# Shaping a minibinder for a pentatricopeptide repeat protein

This site poses a problem of mixed chemistry. The target, a pentatricopeptide repeat-containing protein from flowering plants (Mesangiospermae), presents helices and loops where hydrophobic side chains lie among acidic ones. A binder must cover the former without burying the latter unpartnered.

Target sequence: MLMMLARNKMIEGARQVWMDLRSEDVRFDQHTYGDIVRAFCDGGLLDLGMEFYDDMRSSSDPPLSLPFRVILKGLIPFPELREKVKQDFLELFPDMIVYDPPDDLL

Starting binder, with 90 residues and three helices: MESEEQIITIIIFLKVIIGLLLRSPSYVLRILQSDKGYQKYKYSPKEKAVIEADKIEIKRTYKESQKNRKRLVKKLEKLIEKKIKKVKKQ

Here is the predicted structure of the unmutated complex.
């Protein structure tokens, strides 16, 4: 219960930080989004990681393959969500190879 | 407008992000170094060409991202300073 309340406050804090960053014209690039999303997934803050993923997807910057590969490796424990992100990746990069877990590259 | 509790939460979140940005991303290094990883998989010539084009694009864009990350940390530190000043005024 307290852990869920702390996570909800962090998600609301994340949204507030996004508003502050936009008002200061501070933007994450796609590689940075990938690393942030992966770190929150690894830390057990999946809801927060996915909020950053949605922000990455709404960015005006062109998508890059590595952020998706990094995120997909972090989503191995969450197969439904991993499949959703994999479909997003293949729509953007139809010729790319997706490695199945727990393989050597990502 | 922002409460003291909200400001403190924002400061903590910004410090967490700075910590993440300052860590080296091991996954980038593995993809850039990994001829041996590709040897485990039997890829067709078409698949190998895709992988090599991907490695070139990653190398090119990652170098620029590391420069941007350095600038981003400086901007986040300034934003934290602004938030601390707000708390002290209250």
């Amino acid at each position: 219960m307290l852990m869920m309340l702390a996570r909800n406050k962090m998600i609301e804090g994340a949204r507030q930080v996004w508003m502050d960053l936009r008002s200061e014209d501070v933007r994450f690039d796609q590689h940075t989004y990938g690393d942030i999303v992966r770190a929150f997934c690894d830390g057990g803050l999946l809801d927060l990681g996915m909020e950053f993923y949605d922000d990455m997807r709404s960015s005006s910057d062109p998508p890059l393959s590595l952020p998706f590969r990094v995120i997909l490796k972090g989503l191995i424990p969450f197969p439904e969500l991993r499949e959703k992100v994999k479909q997003d990746f293949l729509e953007l990069f139809p010729d790319m190879i997706v490695y199945d877990p727990p393989d050597d590259l990502l | 407008m922002e409460s003291e509790e909200q400001i403190i939460t924002i400061i903590i979140f910004l410090k967490v992000i700075i910590g993440l940005l300052l860590r080296s991303p091991s996954y980038v290094l593995r993809i850039l170094q990994s001829d041996k990883g590709y040897q485990k998989y039997k890829y067709s010539p078409k698949e190998k060409a895709v992988i090599e084009a991907d490695k070139i694009e990653i190398k090119r864009t990652y170098k620029e991202s590391q420069k941007n990350r350095k600038r981003l940390v400086k901007k986040l530190e300034k934003l934290i300073e602004k938030k601390i000043k707000k708390v002290k005024k209250q």

All structures and binding effects here are computed rather than measured. Each trial makes its changes in the baseline, the best design so far. Residues belong to the binder unless identified as the target's.

## Trial 1: Y27H+R30F+S65T

In helix 2, Y27 rests against target R38 and V70, while R30 has no steady partner. In helix 3, S65 hydrogen-bonds to target D29 and touches target H31. With these changes, predicted binding comes out about equal to the baseline, which stays.

H27 hydrogen-bonds to target D35 and F30 covers a patch around target L66 and Y99, but T65 loses the hydrogen bond. Gains and losses may cancel.

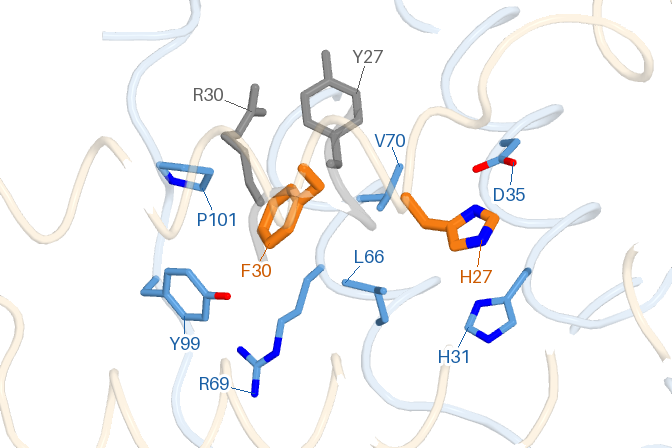
Y27H+R30F near target H31, D35, L66 and Y99, with old side chains gray, new ones orange and target residues blue. These views use one predicted model apiece and draw its polar contacts as dashes; a bond that most other predictions lack is treated as absent in the text.

## Trial 2: I10L+R30H+K83M

I10 in helix 1 touches target Q16 and V17, R30 is free, and K83 in helix 3 forms a salt bridge with target D20. The computed verdict is neutral, and the baseline stays.

L10 still covers target V17, while H30 and M83 find no partner. The lost salt bridge seems dispensable, perhaps because water competes for it.

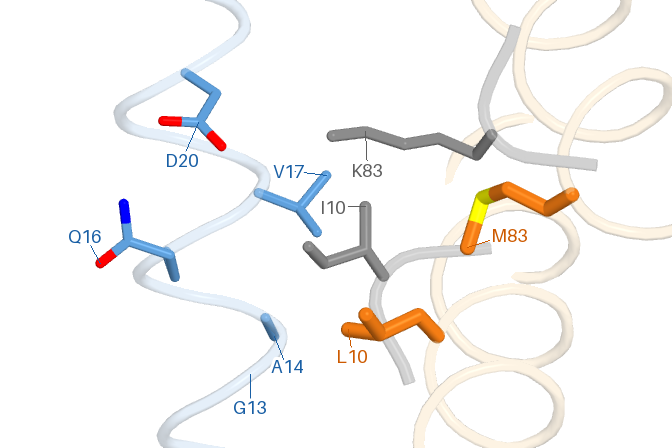
I10L+K83M with target G13, Q16, V17 and D20.

## Trial 3: L29K+Q33A

Neither L29 nor Q33, both in helix 2, steadily contacts the target. Once the pair is changed, the design is predicted to bind more tightly, and it becomes the baseline.

K29 and A33 also lack partners, although nearby I31 now reaches target L66. Direct contacts do not explain the gain; alanine's preference for helices may contribute.

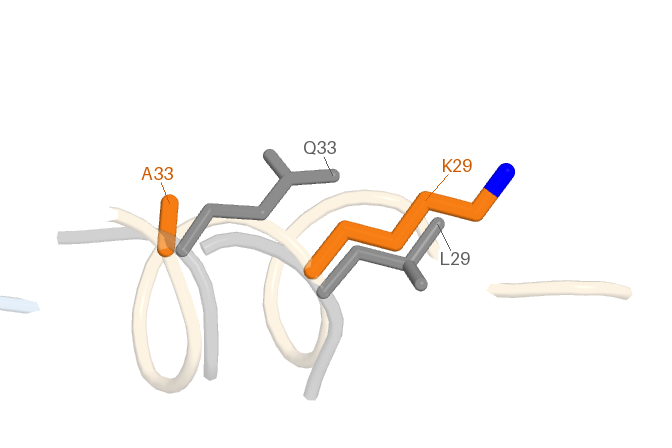
L29K+Q33A, with no target residue near enough to draw.

## Trial 4: I10V+L76Q

I10 lies against target Q16 and V17, and L76 in helix 3 grazes target L21. The modelled effect on binding is unfavorable, so the changes are dropped.

V10 touches target M10 instead, Q76 has no partner, and F13 loses target A14 and F40. Valine may be too short for a space that leucine can fill, but L76Q could also be responsible.

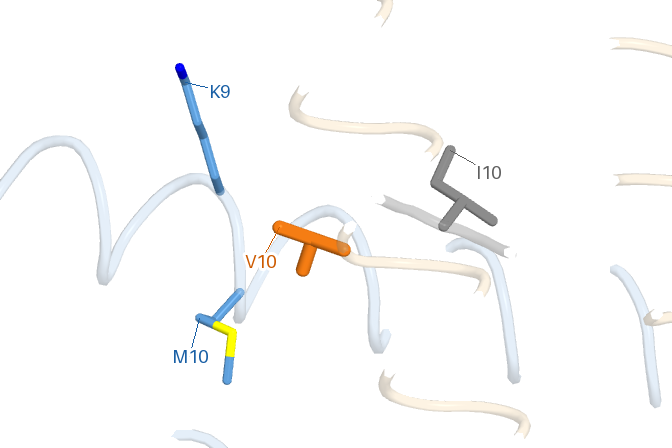
I10V near target K9 and M10, with the old binder laid onto the new pose.

## Trial 5: F13A+Y27K

F13 in helix 1 sits among target M10, A14, V17, F40 and L48. Y27 hydrogen-bonds to target D35 and touches target R38 and V70. Predicted target engagement is reduced, and the baseline stands.

A13 only brushes target V17, and K27 disengages. A methyl group probably cannot fill the ring's hydrophobic pocket, though the two losses are not separated here.

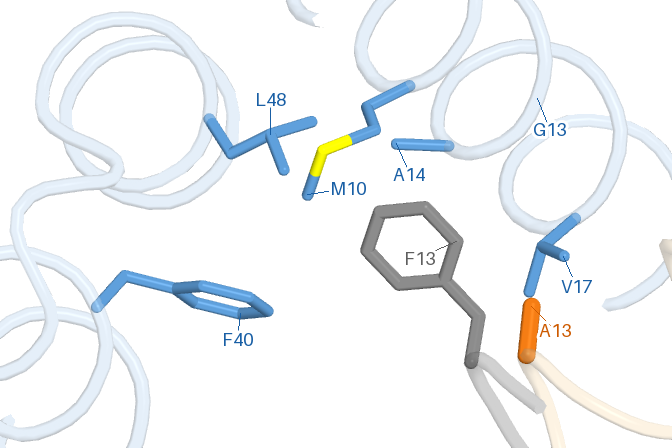
F13A among target M10, A14, V17, F40 and L48.

## Trial 6: Y62W+K83Q

Y62 in helix 3 touches target H31 and hydrogen-bonds to target D35, while K83 pairs with target D20. With both replaced, computed binding comes out about level with the baseline, which is kept.

W62 retains target H31 without the hydrogen bond, and Q83 loses the salt bridge. Neither polar link appears essential.

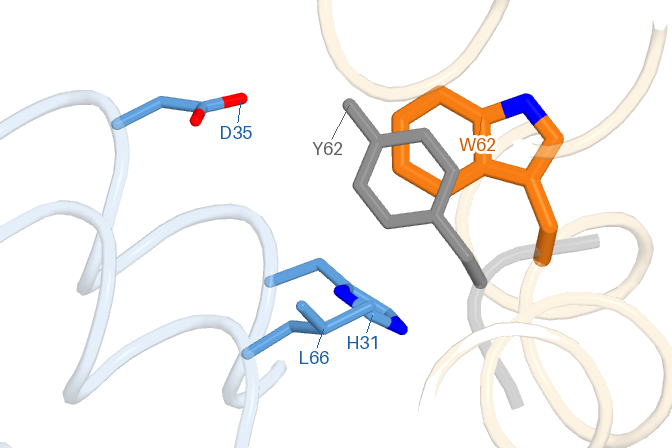
Y62W beside target H31, D35 and L66.

## Trial 7: R30Q+R69W

R30 has no steady partner. Binder R69, in helix 3, hydrogen-bonds to target T32 and forms a salt bridge with target D35. The predicted verdict is a large loss, and the changes are discarded.

Q30 stays free, W69 only skims target T32, and the binder shifts. Since other replacements of R30 are tolerated, losing the charge pair is the likelier cause.

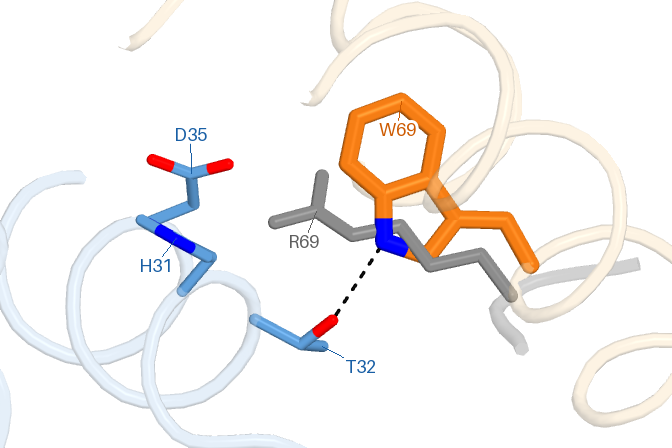
R69W near target H31, T32 and D35.

## Trial 8: L21H+R69N+L79E

Binder L21 in helix 1 touches target T32, R69 holds target T32 and D35, and L79 in helix 3 grazes target D20 and L21. Once these changes are introduced, binding is expected to weaken, so the baseline stays.

H21 disengages, N69 loses the salt bridge, and the pose moves. E79 places a negative charge beside target D20 and E24, so repulsion plausibly adds to the lost contacts.

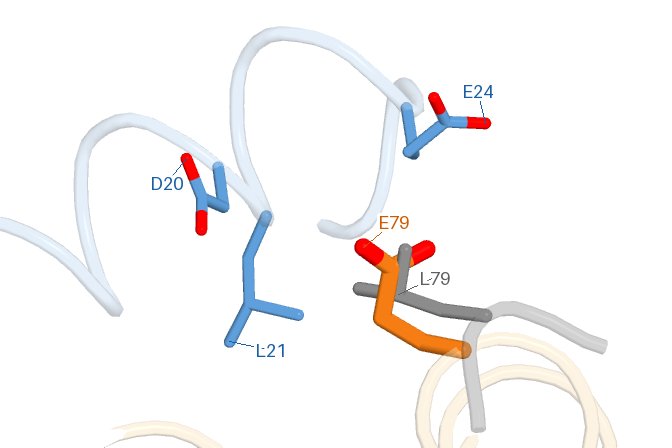
L79E beside target D20, L21 and E24.

## Trial 9: R30A+Y62L

R30 is unpartnered, while Y62 contacts target H31 and D35. The computed effect on binding is essentially nil, leaving the baseline in place.

A30 brushes target P102 and L105, and L62 leaves the interface. S26 picks up hydrogen bonding to target D35, which may compensate for the tyrosine.

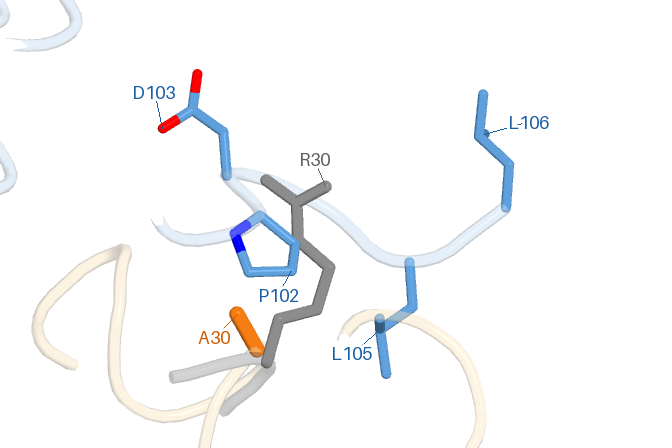
R30A near target P102, D103, L105 and L106.

## Trial 10: D54H+L76E

D54 in helix 3 forms a salt bridge with target R69, hydrogen-bonds to target S65 and touches target M96. L76 grazes target L21. Predicted engagement is greatly reduced, and the baseline stands.

The variant cannot be placed reliably, so its contacts are unknown. Removing the partner of a target arginine could be costly, as could putting a carboxylate beside a leucine.

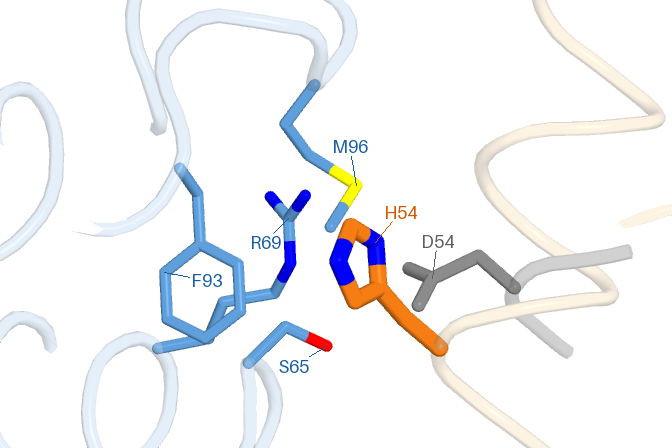
D54H near target S65, R69, F93 and M96, with the variant laid onto the earlier design's pose.

## Trial 11: I58F+R69I

I58 in helix 3 rests on target L66, and binder R69 holds target T32 and D35. With these changes, modelled binding comes out weaker than for the baseline, which stays.

F58 keeps target L66 and adds target H31, while I69 hardly reaches target T32. Extra packing apparently fails to repay the arginine's lost polar bonds.

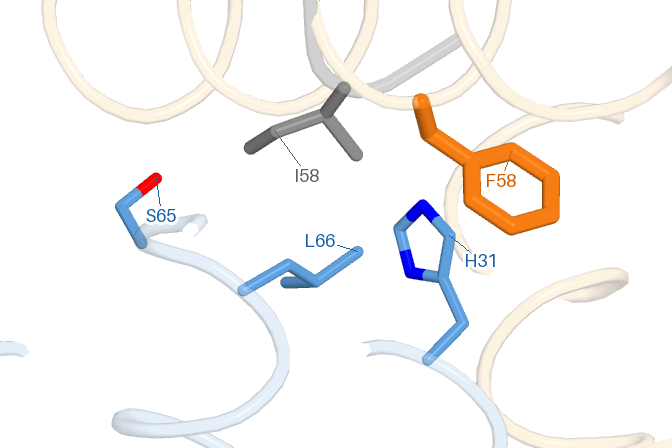
I58F with target H31, S65 and L66.

## Trial 12: L76H+L79I

Both leucines lightly touch target L21, and L79 also grazes target D20. The predicted verdict is neutral, so neither change is kept.

H76 settles against target L21 and F28, while I79 loses contact. These may offset each other, and position 76 seems to tolerate some polarity.

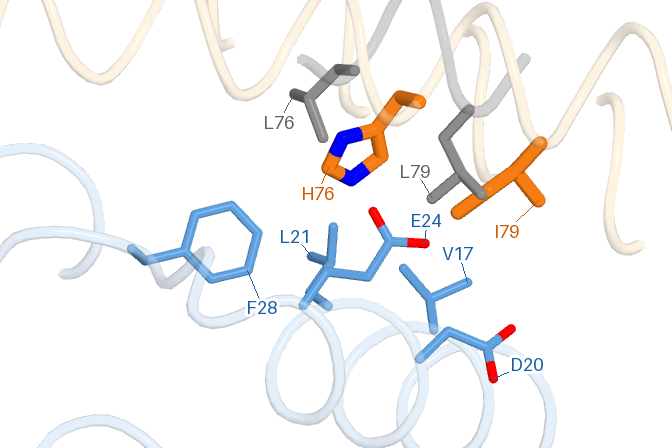
L76H+L79I near target D20, L21, E24 and F28.

## Trial 13: G37A+L79M

G37 in helix 2 has no steady contact, and L79 only just reaches target D20 and L21. Once both are changed, the design becomes a tighter binder in the prediction and is the new baseline.

M79 lies along target D20, L21 and E24, and K75 gains a hydrogen bond to the backbone of target E24. Methionine plausibly supplies reach without charge. A37 has no partner but may stiffen its helix, so either change could contribute.

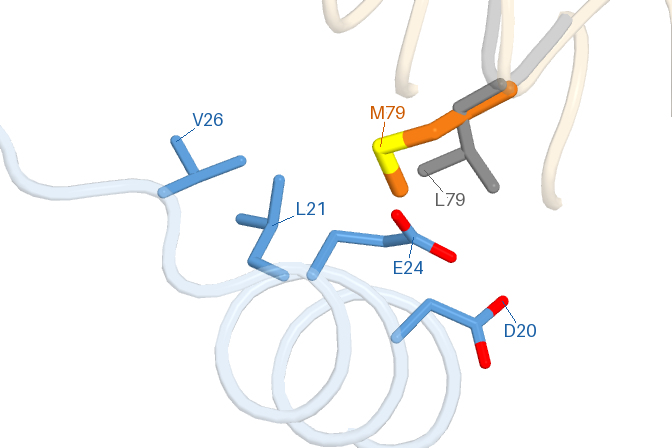
L79M beside target D20, L21, E24 and V26.

## Trial 14: L20K+S65A

L20 in helix 1 covers target I36 and A39, while S65 hydrogen-bonds to target D29 and touches target H31. The expected effect on binding is unfavorable, and the baseline is retained.

K20 disengages, A65 loses the hydrogen bond, and the binder shifts. Trial 1 loses that bond without a net cost, which points toward lysine being unsuited to this hydrophobic patch.

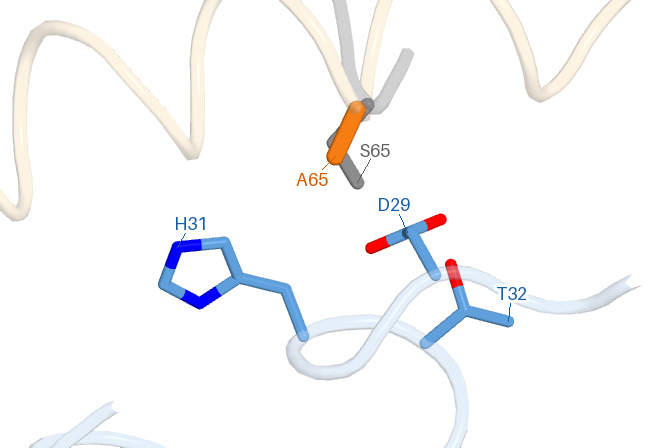
S65A near target D29, H31 and T32.

## Trial 15: D54S+S65K+R69Y

D54 contacts target L66 and R69, S65 contacts target D29 and H31, and binder R69 holds target T32 and D35. Computed engagement falls far below the baseline, which stands.

S54 loses its salt bridge. K65 now pairs with target D35, and Y69 hydrogen-bonds to it. Apparently a new charge pair does not make up for dismantling the original network.

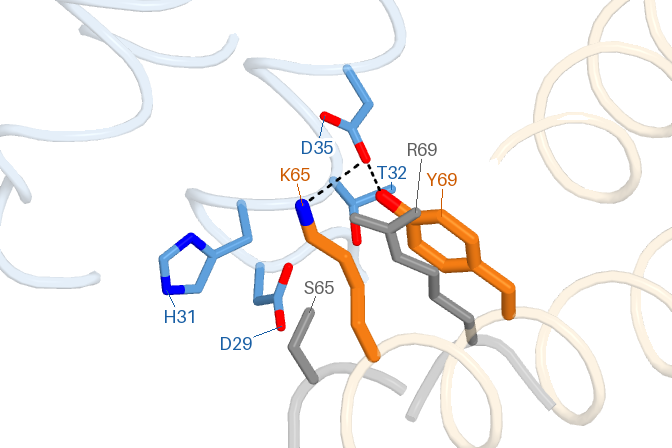
S65K+R69Y with target D29, H31, T32 and D35.

## Trial 16: T9G+S34L+V50A

T9 in helix 1 grazes target G13, S34 in helix 2 is free, and V50 in helix 3 touches target R69 and Y99. With these changes, predicted binding comes out stronger, and all three enter the baseline.

G9 has no partner, L34 meets target L105, and A50 keeps target Y99. Helix 1 also gains packing against target I36 and F40. Added hydrophobic burial may explain the gain, but no single change is isolated.

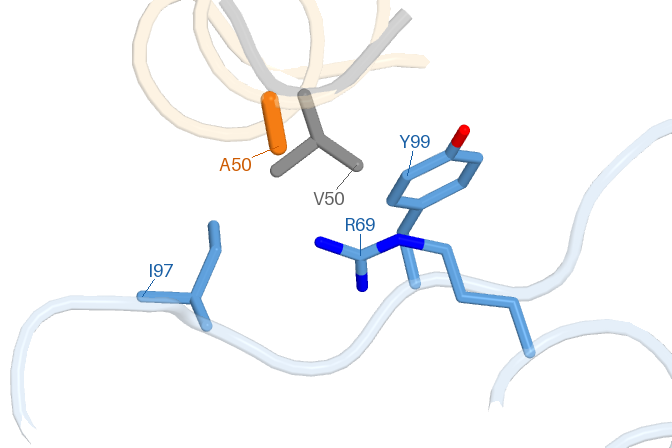
V50A near target R69, I97 and Y99.

## Trial 17: F13A+L14I

F13 nestles among target V17, F40, L48 and F52, and neighboring L14 brushes target V17 and L21. The modelled verdict is a loss, so the baseline stays.

A13 touches target M10, G13 and A14 instead, and I14 meets target V17. These contacts seem a poor substitute for the ring's reach into the hydrophobic cluster.

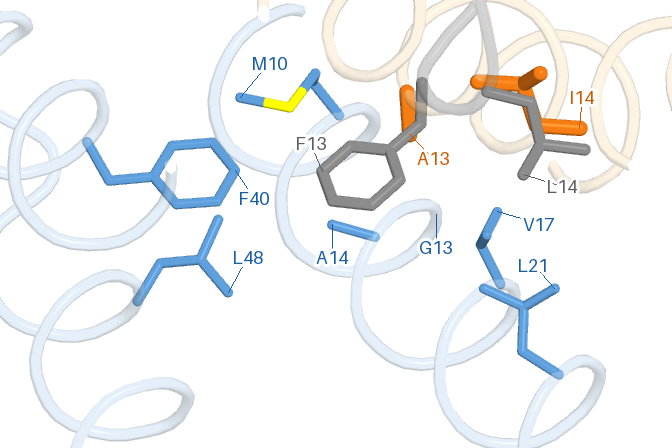
F13A+L14I among target M10, A14, V17, F40 and L48.

## Trial 18: F13A+L21H

F13 occupies the same cluster, while binder L21 lightly touches target T32 and I36. Once both are replaced, the design is predicted to bind far more weakly and is set aside.

A13 scarcely reaches target M10, and H21 rests on target A39. The vacated pocket probably matters again, and histidine beside a nonpolar surface may deepen the loss.

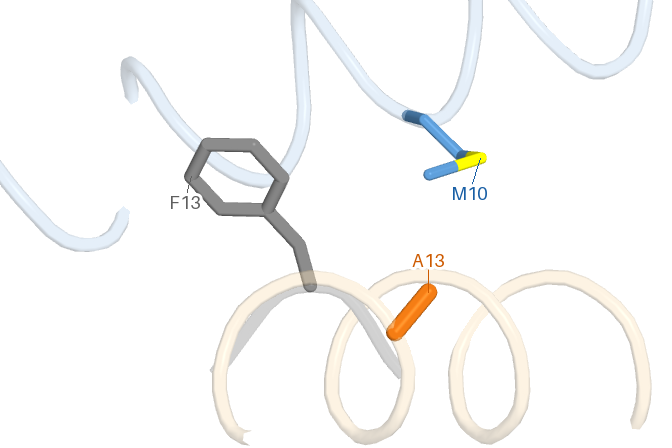
F13A near target M10, with the old binder laid onto the new pose.

## Trial 19: S65Q+N68H

S65 and N68 in helix 3 both hydrogen-bond to target D29. S65 also touches target H31, and N68 bonds to the backbone of target R27. The computed effect is strongly unfavorable, and the baseline stays.

H68 keeps the backbone bond, but both new side chains touch target D29 without hydrogen-bonding to it. Covering a carboxylate while removing its partners is a likely penalty.

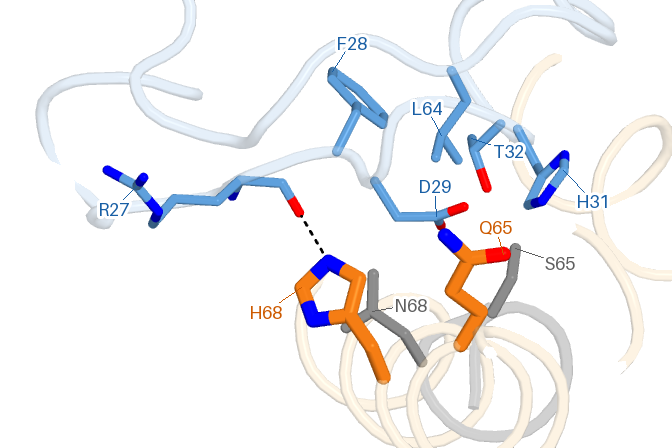
S65Q+N68H near target R27, D29 and H31.

## The best design

The best design comes from trial 16 and carries T9G+L29K+Q33A+S34L+G37A+V50A+L79M. It is predicted to bind far better than the start, with a confidently modelled interface.

Final sequence: MESEEQIIGIIIFLKVIIGLLLRSPSYVKRILALDKAYQKYKYSPKEKAAIEADKIEIKRTYKESQKNRKRLVKKLEKMIEKKIKKVKKQ

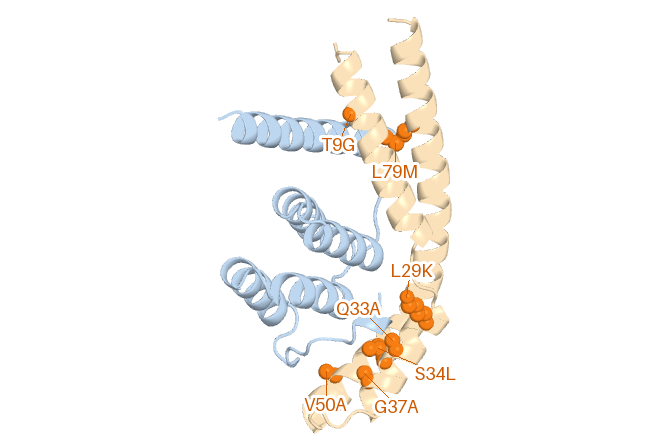
The final complex, with the target pale blue, the binder pale orange and side chains that differ from the start as orange spheres.

## What this target wants

On helix 1, the predictions favor hydrophobic side chains: a large ring at F13 facing target V17, F40, L48 and F52, supported by I10, V16, I17 and L20.

On helix 3, they favor well-placed polar partners: binder D54 for target R69 and S65, binder R69 for target D35 and T32, and the compact donors S65 and N68 for target D29. A flexible, uncharged M79 suits the surface around target L21.

On helix 2, the favored design sets nonpolar A33, L34 and A37 against the target's terminal stretch, P102 to L105. Positions 33 and 37 make no steady contact when first changed, so apparently idle positions deserve attention. Positions 30, 62 and 83 appear tolerant in the backgrounds tested.

Because every change comes with others, these assignments remain inferences. The predictions argue against shrinking F13, charging position 20, placing acids at 76 or 79, enlarging 65 and 68 together, and giving up the salt bridge at binder position 54 or 69.